The target is ErpA, an iron-sulfur cluster insertion protein from Buchnera aphidicola.

Target sequence: MYNIKLTKNSIKKILKITNKKLYFRIYIIGGGCNGFKYNFKIEKKIKKNDIIIKKNNIKMLIDHISIKYIKNGKIDYLENLEGSKFVVNNPNAKTTCSCGISFST

Starting antibody Fv, numbered sequentially along each chain (H: heavy, L: light, no prefix for the target): VH: EVQLVQSGAEVKKPGASVKVSCKASGFDIDLYSMHWVRQRPGQGLEWIGWILQYSETTMFDPKFQGKARITVDASISTAYLELSRLRSDDTAVYYCSRPGGEYWGQGTLVTVSS VL: AVVMTQTPLSLPVTLGQPASISCKSSQSLLDSRGFTLLNWFQQRPGQSPKRLIYLVSNRDSGVPDRFSGSGSGTDFTLKISRVEAEDLGVYYCWQNLDDYDTFGQGTKLEIK

All structures and binding effects here come from computer modelling, not from measurement.

What happens when the starting design takes H:Pro99 to Val and L:Tyr100 to Ser?

Prediction: The design ranks far higher and becomes the current lead. In CDR-H3, proline only grazes target Lys48, Asn49 and His64, whereas valine packs against Asn49 and His64. In CDR-L3, the tyrosine's faint contact with Lys48 gives way to a backbone hydrogen bond at Ser100. A closer fit to these target loops may explain the gain, though either mutation could be responsible.

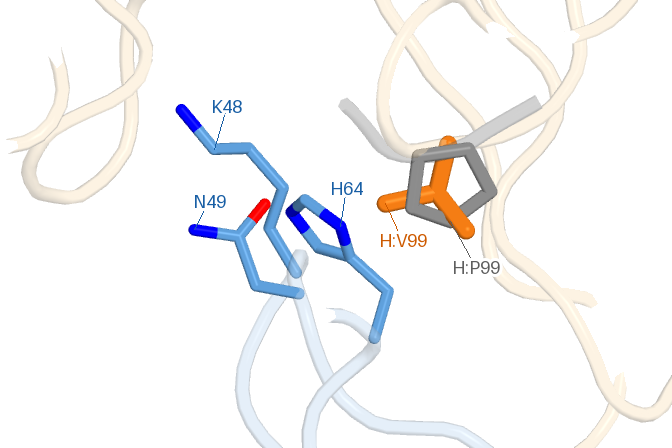
H:Pro99 to Val near Lys48, Asn49 and His64, with the old side chain gray, the new one orange and target residues blue. Each close-up shows one of several predicted models, with close polar atoms joined by dashes; the text counts only contacts that most of the models share.

How does the current lead respond to H:Leu31 to Phe and H:Thr57 to Lys?

Prediction: The calculation favors the pair, and both are carried forward. Like leucine, H:Phe31 in CDR-H1 makes a backbone-to-backbone hydrogen bond with target Ile52 and packs against Ile52 and Lys54. Position H:57 has no lasting contact with either side chain, and H:Tyr54 stops packing against Lys59. The broader ring may cover the target strand better, but the contacts do not establish why the design improves.

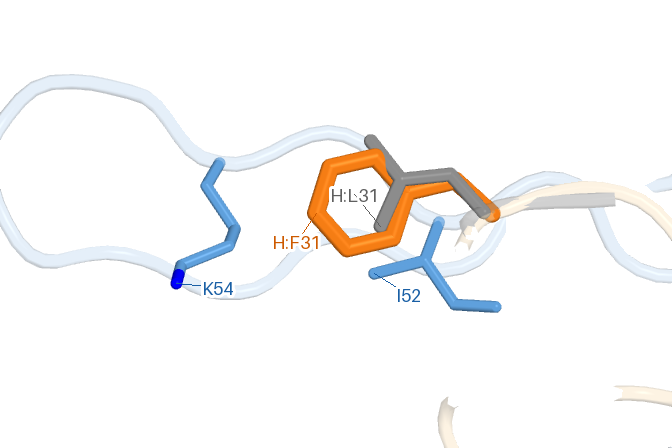
H:Leu31 to Phe beside target Ile52 and Lys54.

What follows from H:Phe27 to Tyr together with L:Tyr54 to Phe?

Prediction: This design ranks far lower than the current lead. Position H:27 loses a glancing contact with target Met1. The framework ring at L:54, now without its hydroxyl, still packs against Lys68 and adds Ile65 on the same helix. Such small contact changes do not explain so large a drop.

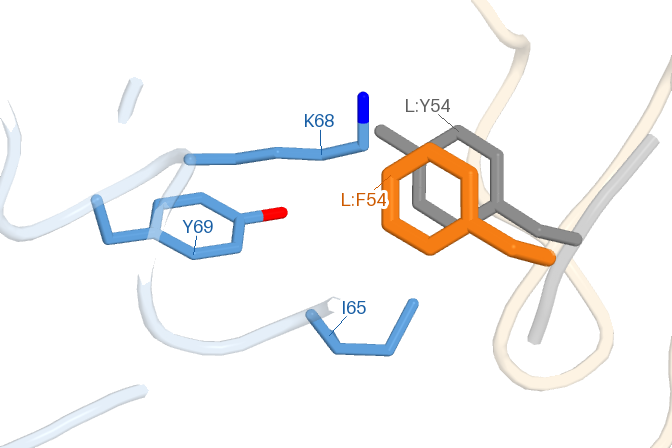
L:Tyr54 to Phe with target Ile65, Lys68 and Tyr69.

Where does a design with H:Tyr54 to Gln and L:Asp99 to Gln stand?

Prediction: It is strongly disfavored, and no reliable complex emerges. In the current lead, H:Tyr54 of CDR-H2 rests on target Ile46 and Ile52, while L:Asp99 only brushes Lys48. Flexible, polar glutamine is probably a poor substitute for a ring on those isoleucines, although removing a negative charge near the lysine could also matter.

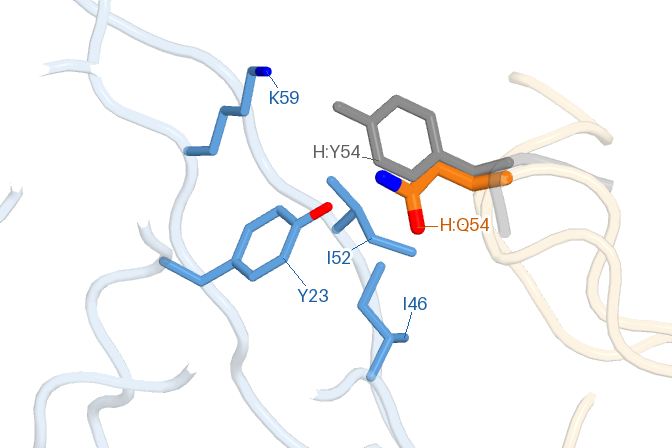
H:Tyr54 to Gln, overlaid on the current lead's pose, with target Tyr23, Ile46, Ile52 and Lys59.

What is the effect of L:Phe35 to Tyr and L:Asn96 to Tyr?

Prediction: The ranking is much worse. In CDR-L1, phenylalanine lies across target Ile28, Ile29 and Gly30; tyrosine packs only against Ile28, hydrogen bonding to its backbone and to Ser66. L:Tyr96 keeps the backbone hydrogen bond to Asn49 and adds one to Lys48, but replaces the hydrogen bond to His64 with packing against His64 and Asn49.

Meanwhile, L:Arg33 loses its contacts with Ile29, Gly30 and Ser66 and approaches the like-charged Arg25. The new bonds seem not to repay this disturbance of CDR-L1.

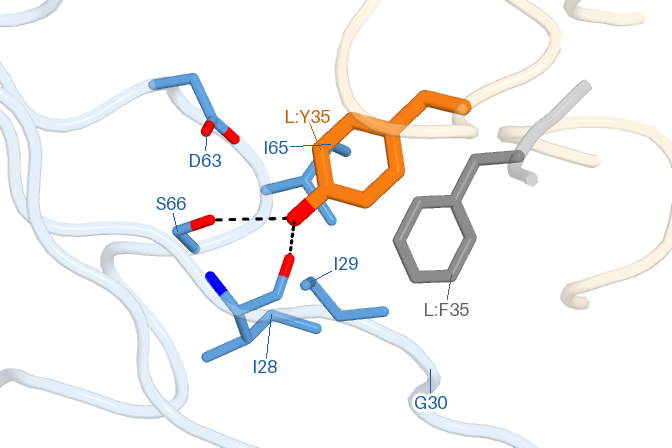
L:Phe35 to Tyr among target Ile28, Ile29, Gly30 and Ser66.

How do L:Asp98 to Phe and L:Asp101 to Tyr fare in CDR-L3?

Prediction: The calculation heavily disfavors them and cannot place the antibody with confidence. Both aspartates engage target Lys48 in the current lead, L:Asp98 through a backbone hydrogen bond and L:Asp101 through a salt bridge. Bulky neutral rings likely deprive the lysine of charge partners and may crowd it too.

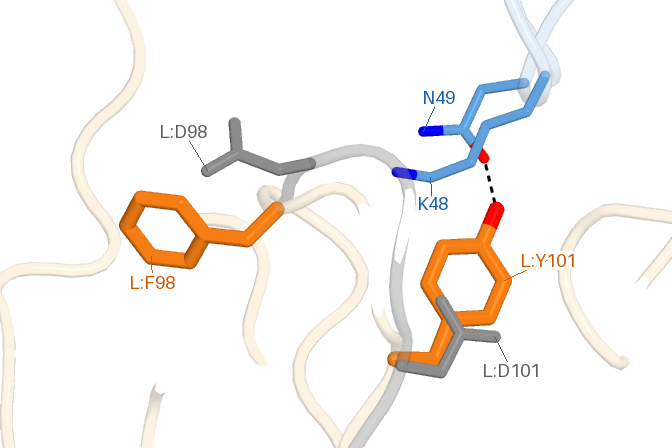
L:Asp98 to Phe and L:Asp101 to Tyr near target Lys48 and Asn49.

What comes of combining H:Ser33 to Arg with H:Leu52 to Arg?

Prediction: The design ranks far worse, with no dependable binding pose. The small H:Ser33 normally hydrogen bonds to the backbone of target Lys48, and H:Leu52 packs against Ile46 and Ile52. Arginines would bring bulk and positive charge to both a lysine-rich loop and a nonpolar patch, and either mismatch could be costly.

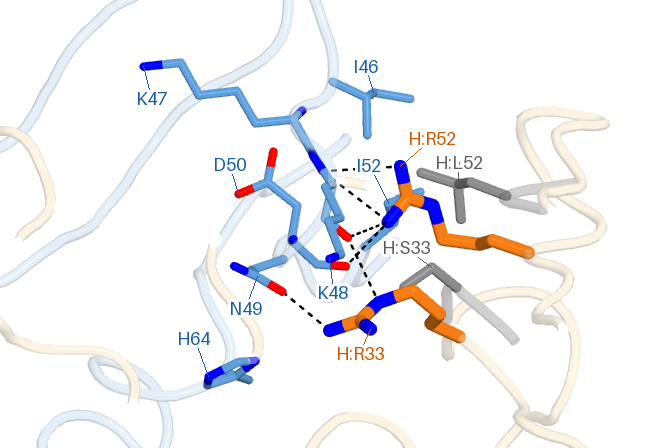
H:Ser33 to Arg and H:Leu52 to Arg near target Ile46, Lys47, Lys48 and Ile52.

How does H:Asp28 to Gly, paired with H:Trp50 to Asn, compare with the current lead?

Prediction: The two designs rank about level, so the current lead stays. Position H:28 makes no steady contact before or after, and asparagine at H:50 packs against target Lys48 as tryptophan does. Lys48 exchanges contacts with H:His35 and L:Asp98 for ones with H:Met59 and L:Leu97, while L:Arg33 slips off Ile29. The lysine's surroundings appear able to rearrange without needing the large ring.

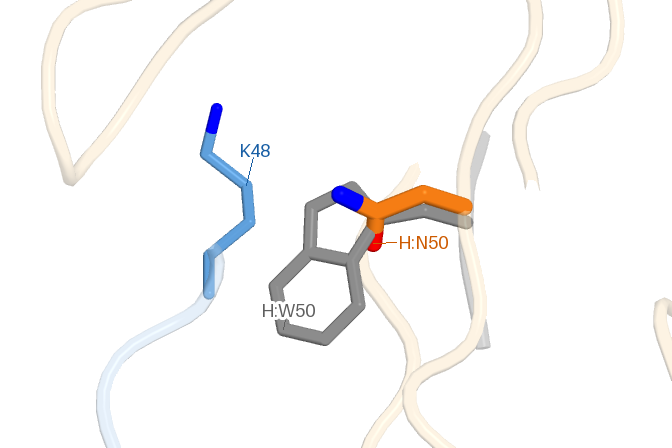
H:Trp50 to Asn beside target Lys48.

What happens with H:Phe31 to Leu alongside L:Asn96 to Asp?

Prediction: The ranking is essentially unchanged, and neither mutation is kept. Leucine preserves the contacts with target Ile52 and Lys54. Aspartate retains the hydrogen bonds to Asn49 and His64 and adds a backbone one to Lys48, while L:Asp60 gains a salt bridge with Lys68. Both mutations may be neutral, or their effects may cancel.

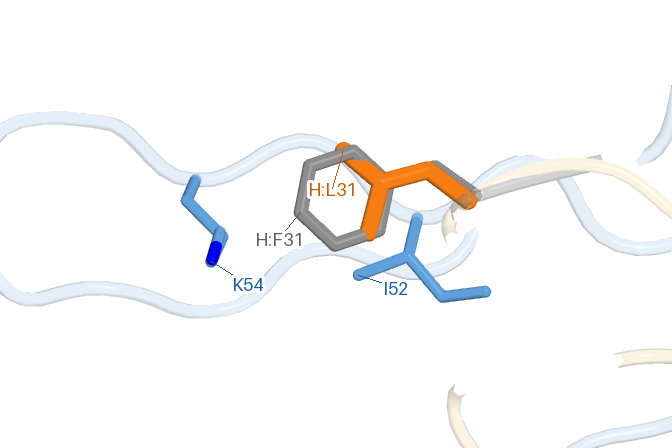
H:Phe31 to Leu next to target Ile52 and Lys54.

Where do H:Ser33 to Arg and H:Tyr54 to Trp place the design?

Prediction: It ranks much lower, and its docking is uncertain. Arginine again replaces the serine that hydrogen bonds to the target's Lys48 backbone, this time with H:Leu52 intact. Tryptophan is aromatic like tyrosine, but may be too wide for the site on Ile46 and Ile52. Their separate effects remain unknown.

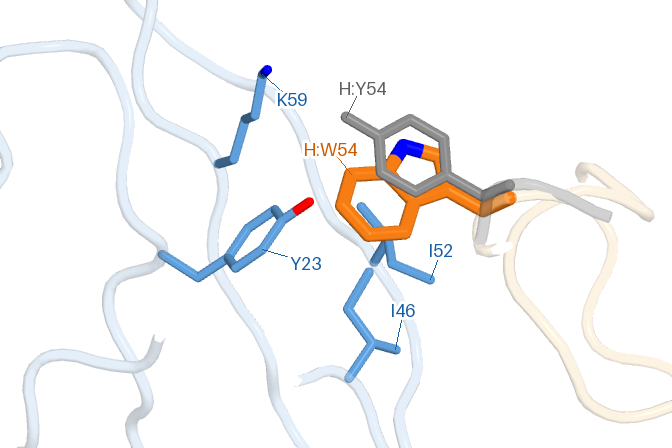
H:Tyr54 to Trp, superimposed on the current lead's pose, with target Tyr23, Ile46, Ile52 and Lys59.

What results from H:Ser33 to Ala, H:Tyr54 to Trp and L:Arg33 to Tyr?

Prediction: The combination is sharply disfavored and yields no trustworthy pose. In the current lead, L:Arg33 packs against target Tyr27 and Ile29, forms a salt bridge with Asp63, and hydrogen bonds to Ser66 and, backbone to backbone, to Gly30. Tyrosine cannot supply that charge. Alanine also lacks the hydroxyl that reaches Lys48, and tryptophan again alters the ring on the isoleucines, so several causes are plausible.

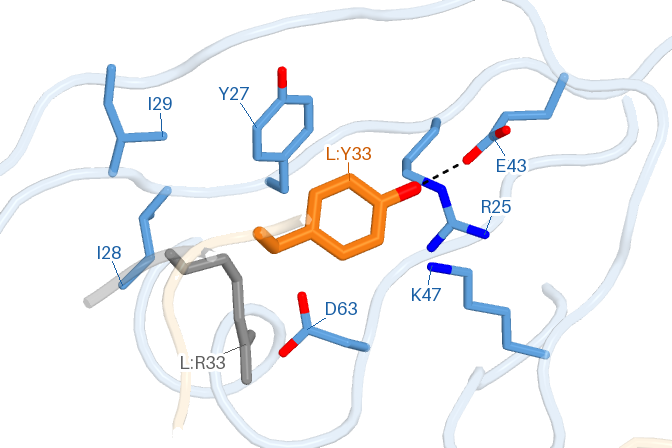
L:Arg33 to Tyr with target Arg25, Tyr27, Ile29 and Asp63.

How does the current lead take H:Phe31 to Ile, H:Tyr54 to Val and L:Arg33 to Ser?

Prediction: The result ranks far worse, without a well-defined complex. Every replacement is smaller. Isoleucine and valine stay nonpolar but may not reach as far over target Ile52 and its neighbours Lys54 and Ile46. Serine has neither arginine's length for packing on Tyr27 and Ile29 nor its charge for Asp63.

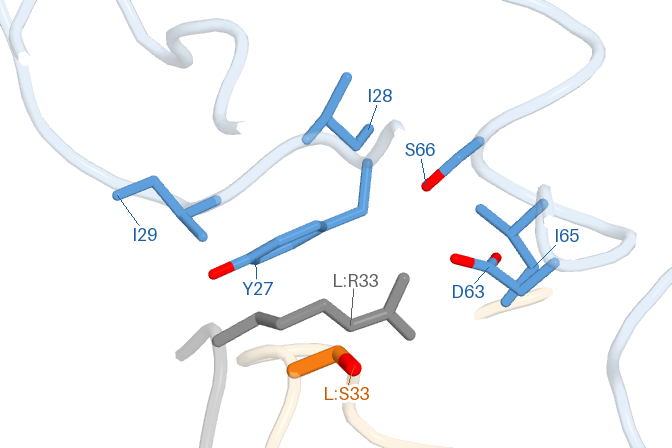
L:Arg33 to Ser, laid over the current lead's pose, with target Tyr27, Ile29, Asp63 and Ser66.

What do H:Phe27 to Leu, H:Asp28 to Asn and H:Ser33 to Arg do in CDR-H1?

Prediction: The calculation strongly disfavors the design and finds no convincing pose. H:Phe27 only skims target Met1, and H:Asp28 has no stable contact, leaving H:Ser33, at the Lys48 backbone, as the main direct contact altered. Arginine here has now accompanied a steep fall with different partners, which makes it the likeliest cause, although H:Phe27 might help shape the loop.

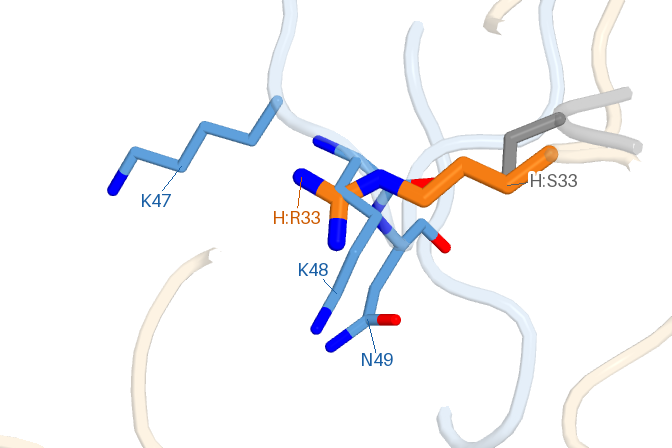
H:Ser33 to Arg, overlaid on the current lead's pose, near target Lys47, Lys48 and Asn49.

What is the outcome of H:Phe31 to Trp with H:Tyr32 to Phe?

Prediction: This pair ranks far lower. Tryptophan retains the backbone hydrogen bond to target Ile52 and the packing against Ile52 and Lys54. H:Phe32 still packs against Tyr2 and Ile51 but, lacking a hydroxyl, loses the hydrogen bond to Tyr2. That loss is the visible suspect, though a cost from tryptophan's bulk cannot be excluded.

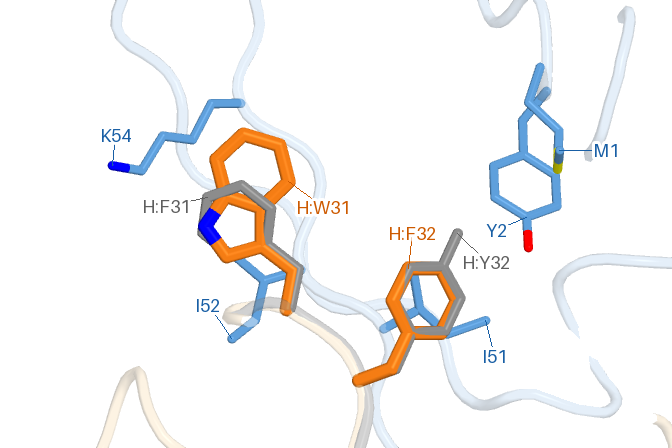
H:Phe31 to Trp and H:Tyr32 to Phe with target Tyr2, Ile51, Ile52 and Lys54.

How do H:Asp28 to Glu and L:Ser100 to Pro affect the ranking?

Prediction: It hardly moves, and the current lead is retained. The longer glutamate just reaches target Met1, while proline gives up what is by now only a faint serine contact with Lys48. L:Asp99 gains packing and a salt bridge with Lys48, but H:His35 and L:Asp98 lose their contacts with it, and L:Phe35 leaves Gly30. These shifts may roughly balance.

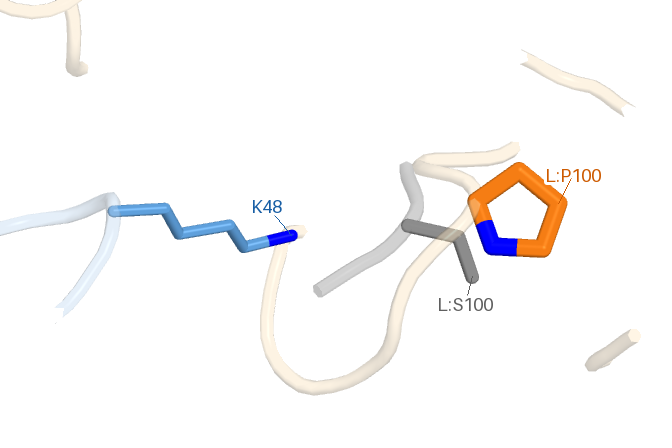
L:Ser100 to Pro near target Lys48.

What happens when H:Asp28 to Glu, L:Asn58 to Thr and L:Asn96 to Asp are combined?

Prediction: The design ranks higher and takes over as the current lead. Neither H:28 nor L:58, in CDR-L2, holds a steady contact before or after. L:Asp96 keeps asparagine's hydrogen bonds to target Asn49 and His64, and H:Ser33 gains packing against Lys48. Extra negative charge may suit this basic region, with the earlier return to H:Leu31 masking the benefit, but no design isolates that effect.

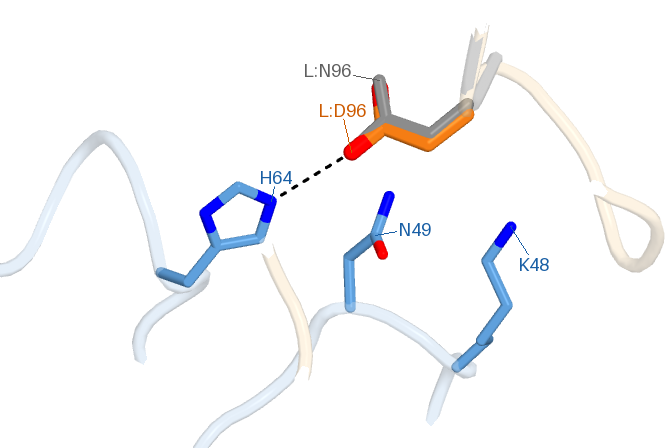
L:Asn96 to Asp with target Lys48, Asn49 and His64.

This last design is the best overall and ranks far above the start, with a confidently predicted interface. It carries H:Asp28 to Glu, H:Leu31 to Phe, H:Thr57 to Lys, H:Pro99 to Val, L:Asn58 to Thr, L:Asn96 to Asp and L:Tyr100 to Ser.

Final sequence: VH: EVQLVQSGAEVKKPGASVKVSCKASGFEIDFYSMHWVRQRPGQGLEWIGWILQYSEKTMFDPKFQGKARITVDASISTAYLELSRLRSDDTAVYYCSRVGGEYWGQGTLVTVSS VL: AVVMTQTPLSLPVTLGQPASISCKSSQSLLDSRGFTLLNWFQQRPGQSPKRLIYLVSTRDSGVPDRFSGSGSGTDFTLKISRVEAEDLGVYYCWQDLDDSDTFGQGTKLEIK

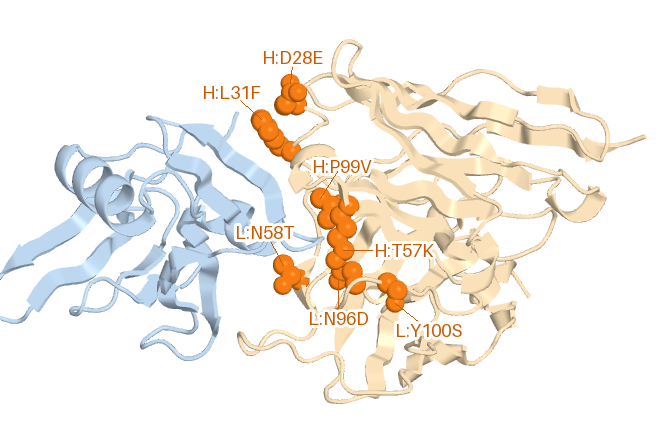
The final complex, with the target pale blue, the antibody pale orange and side chains that differ from the start as orange spheres.

Around target Lys48, Asn49 and His64, the predictions favor compact and acidic partners: serine at H:33, valine at H:99, aspartates at L:98 and L:101, and aspartate or asparagine at L:96. On the patch around Ile46, Ile51, Ile52 and Tyr2, they favor nonpolar and aromatic cover from H:Phe31, H:Leu52 and H:Tyr54, with H:Tyr32 adding a hydrogen bond. Along the strand from Tyr27 to Gly30, they favor L:Phe35 for packing and L:Arg33, which also pairs with Asp63. At the helix, L:Tyr54 and L:Leu55 cover Lys68 and Ile65, and H:Glu102 forms a salt bridge with Lys68.

Positions H:28, H:50 and L:100 appear more tolerant. Since mutations always come in groups, the cautions are inferences. The predictions argue against arginine at H:33, rings in place of the CDR-L3 aspartates, and replacing H:Tyr54 or L:Arg33. Even exchanges between phenylalanine and tyrosine call for care, as every design containing one ranks far lower.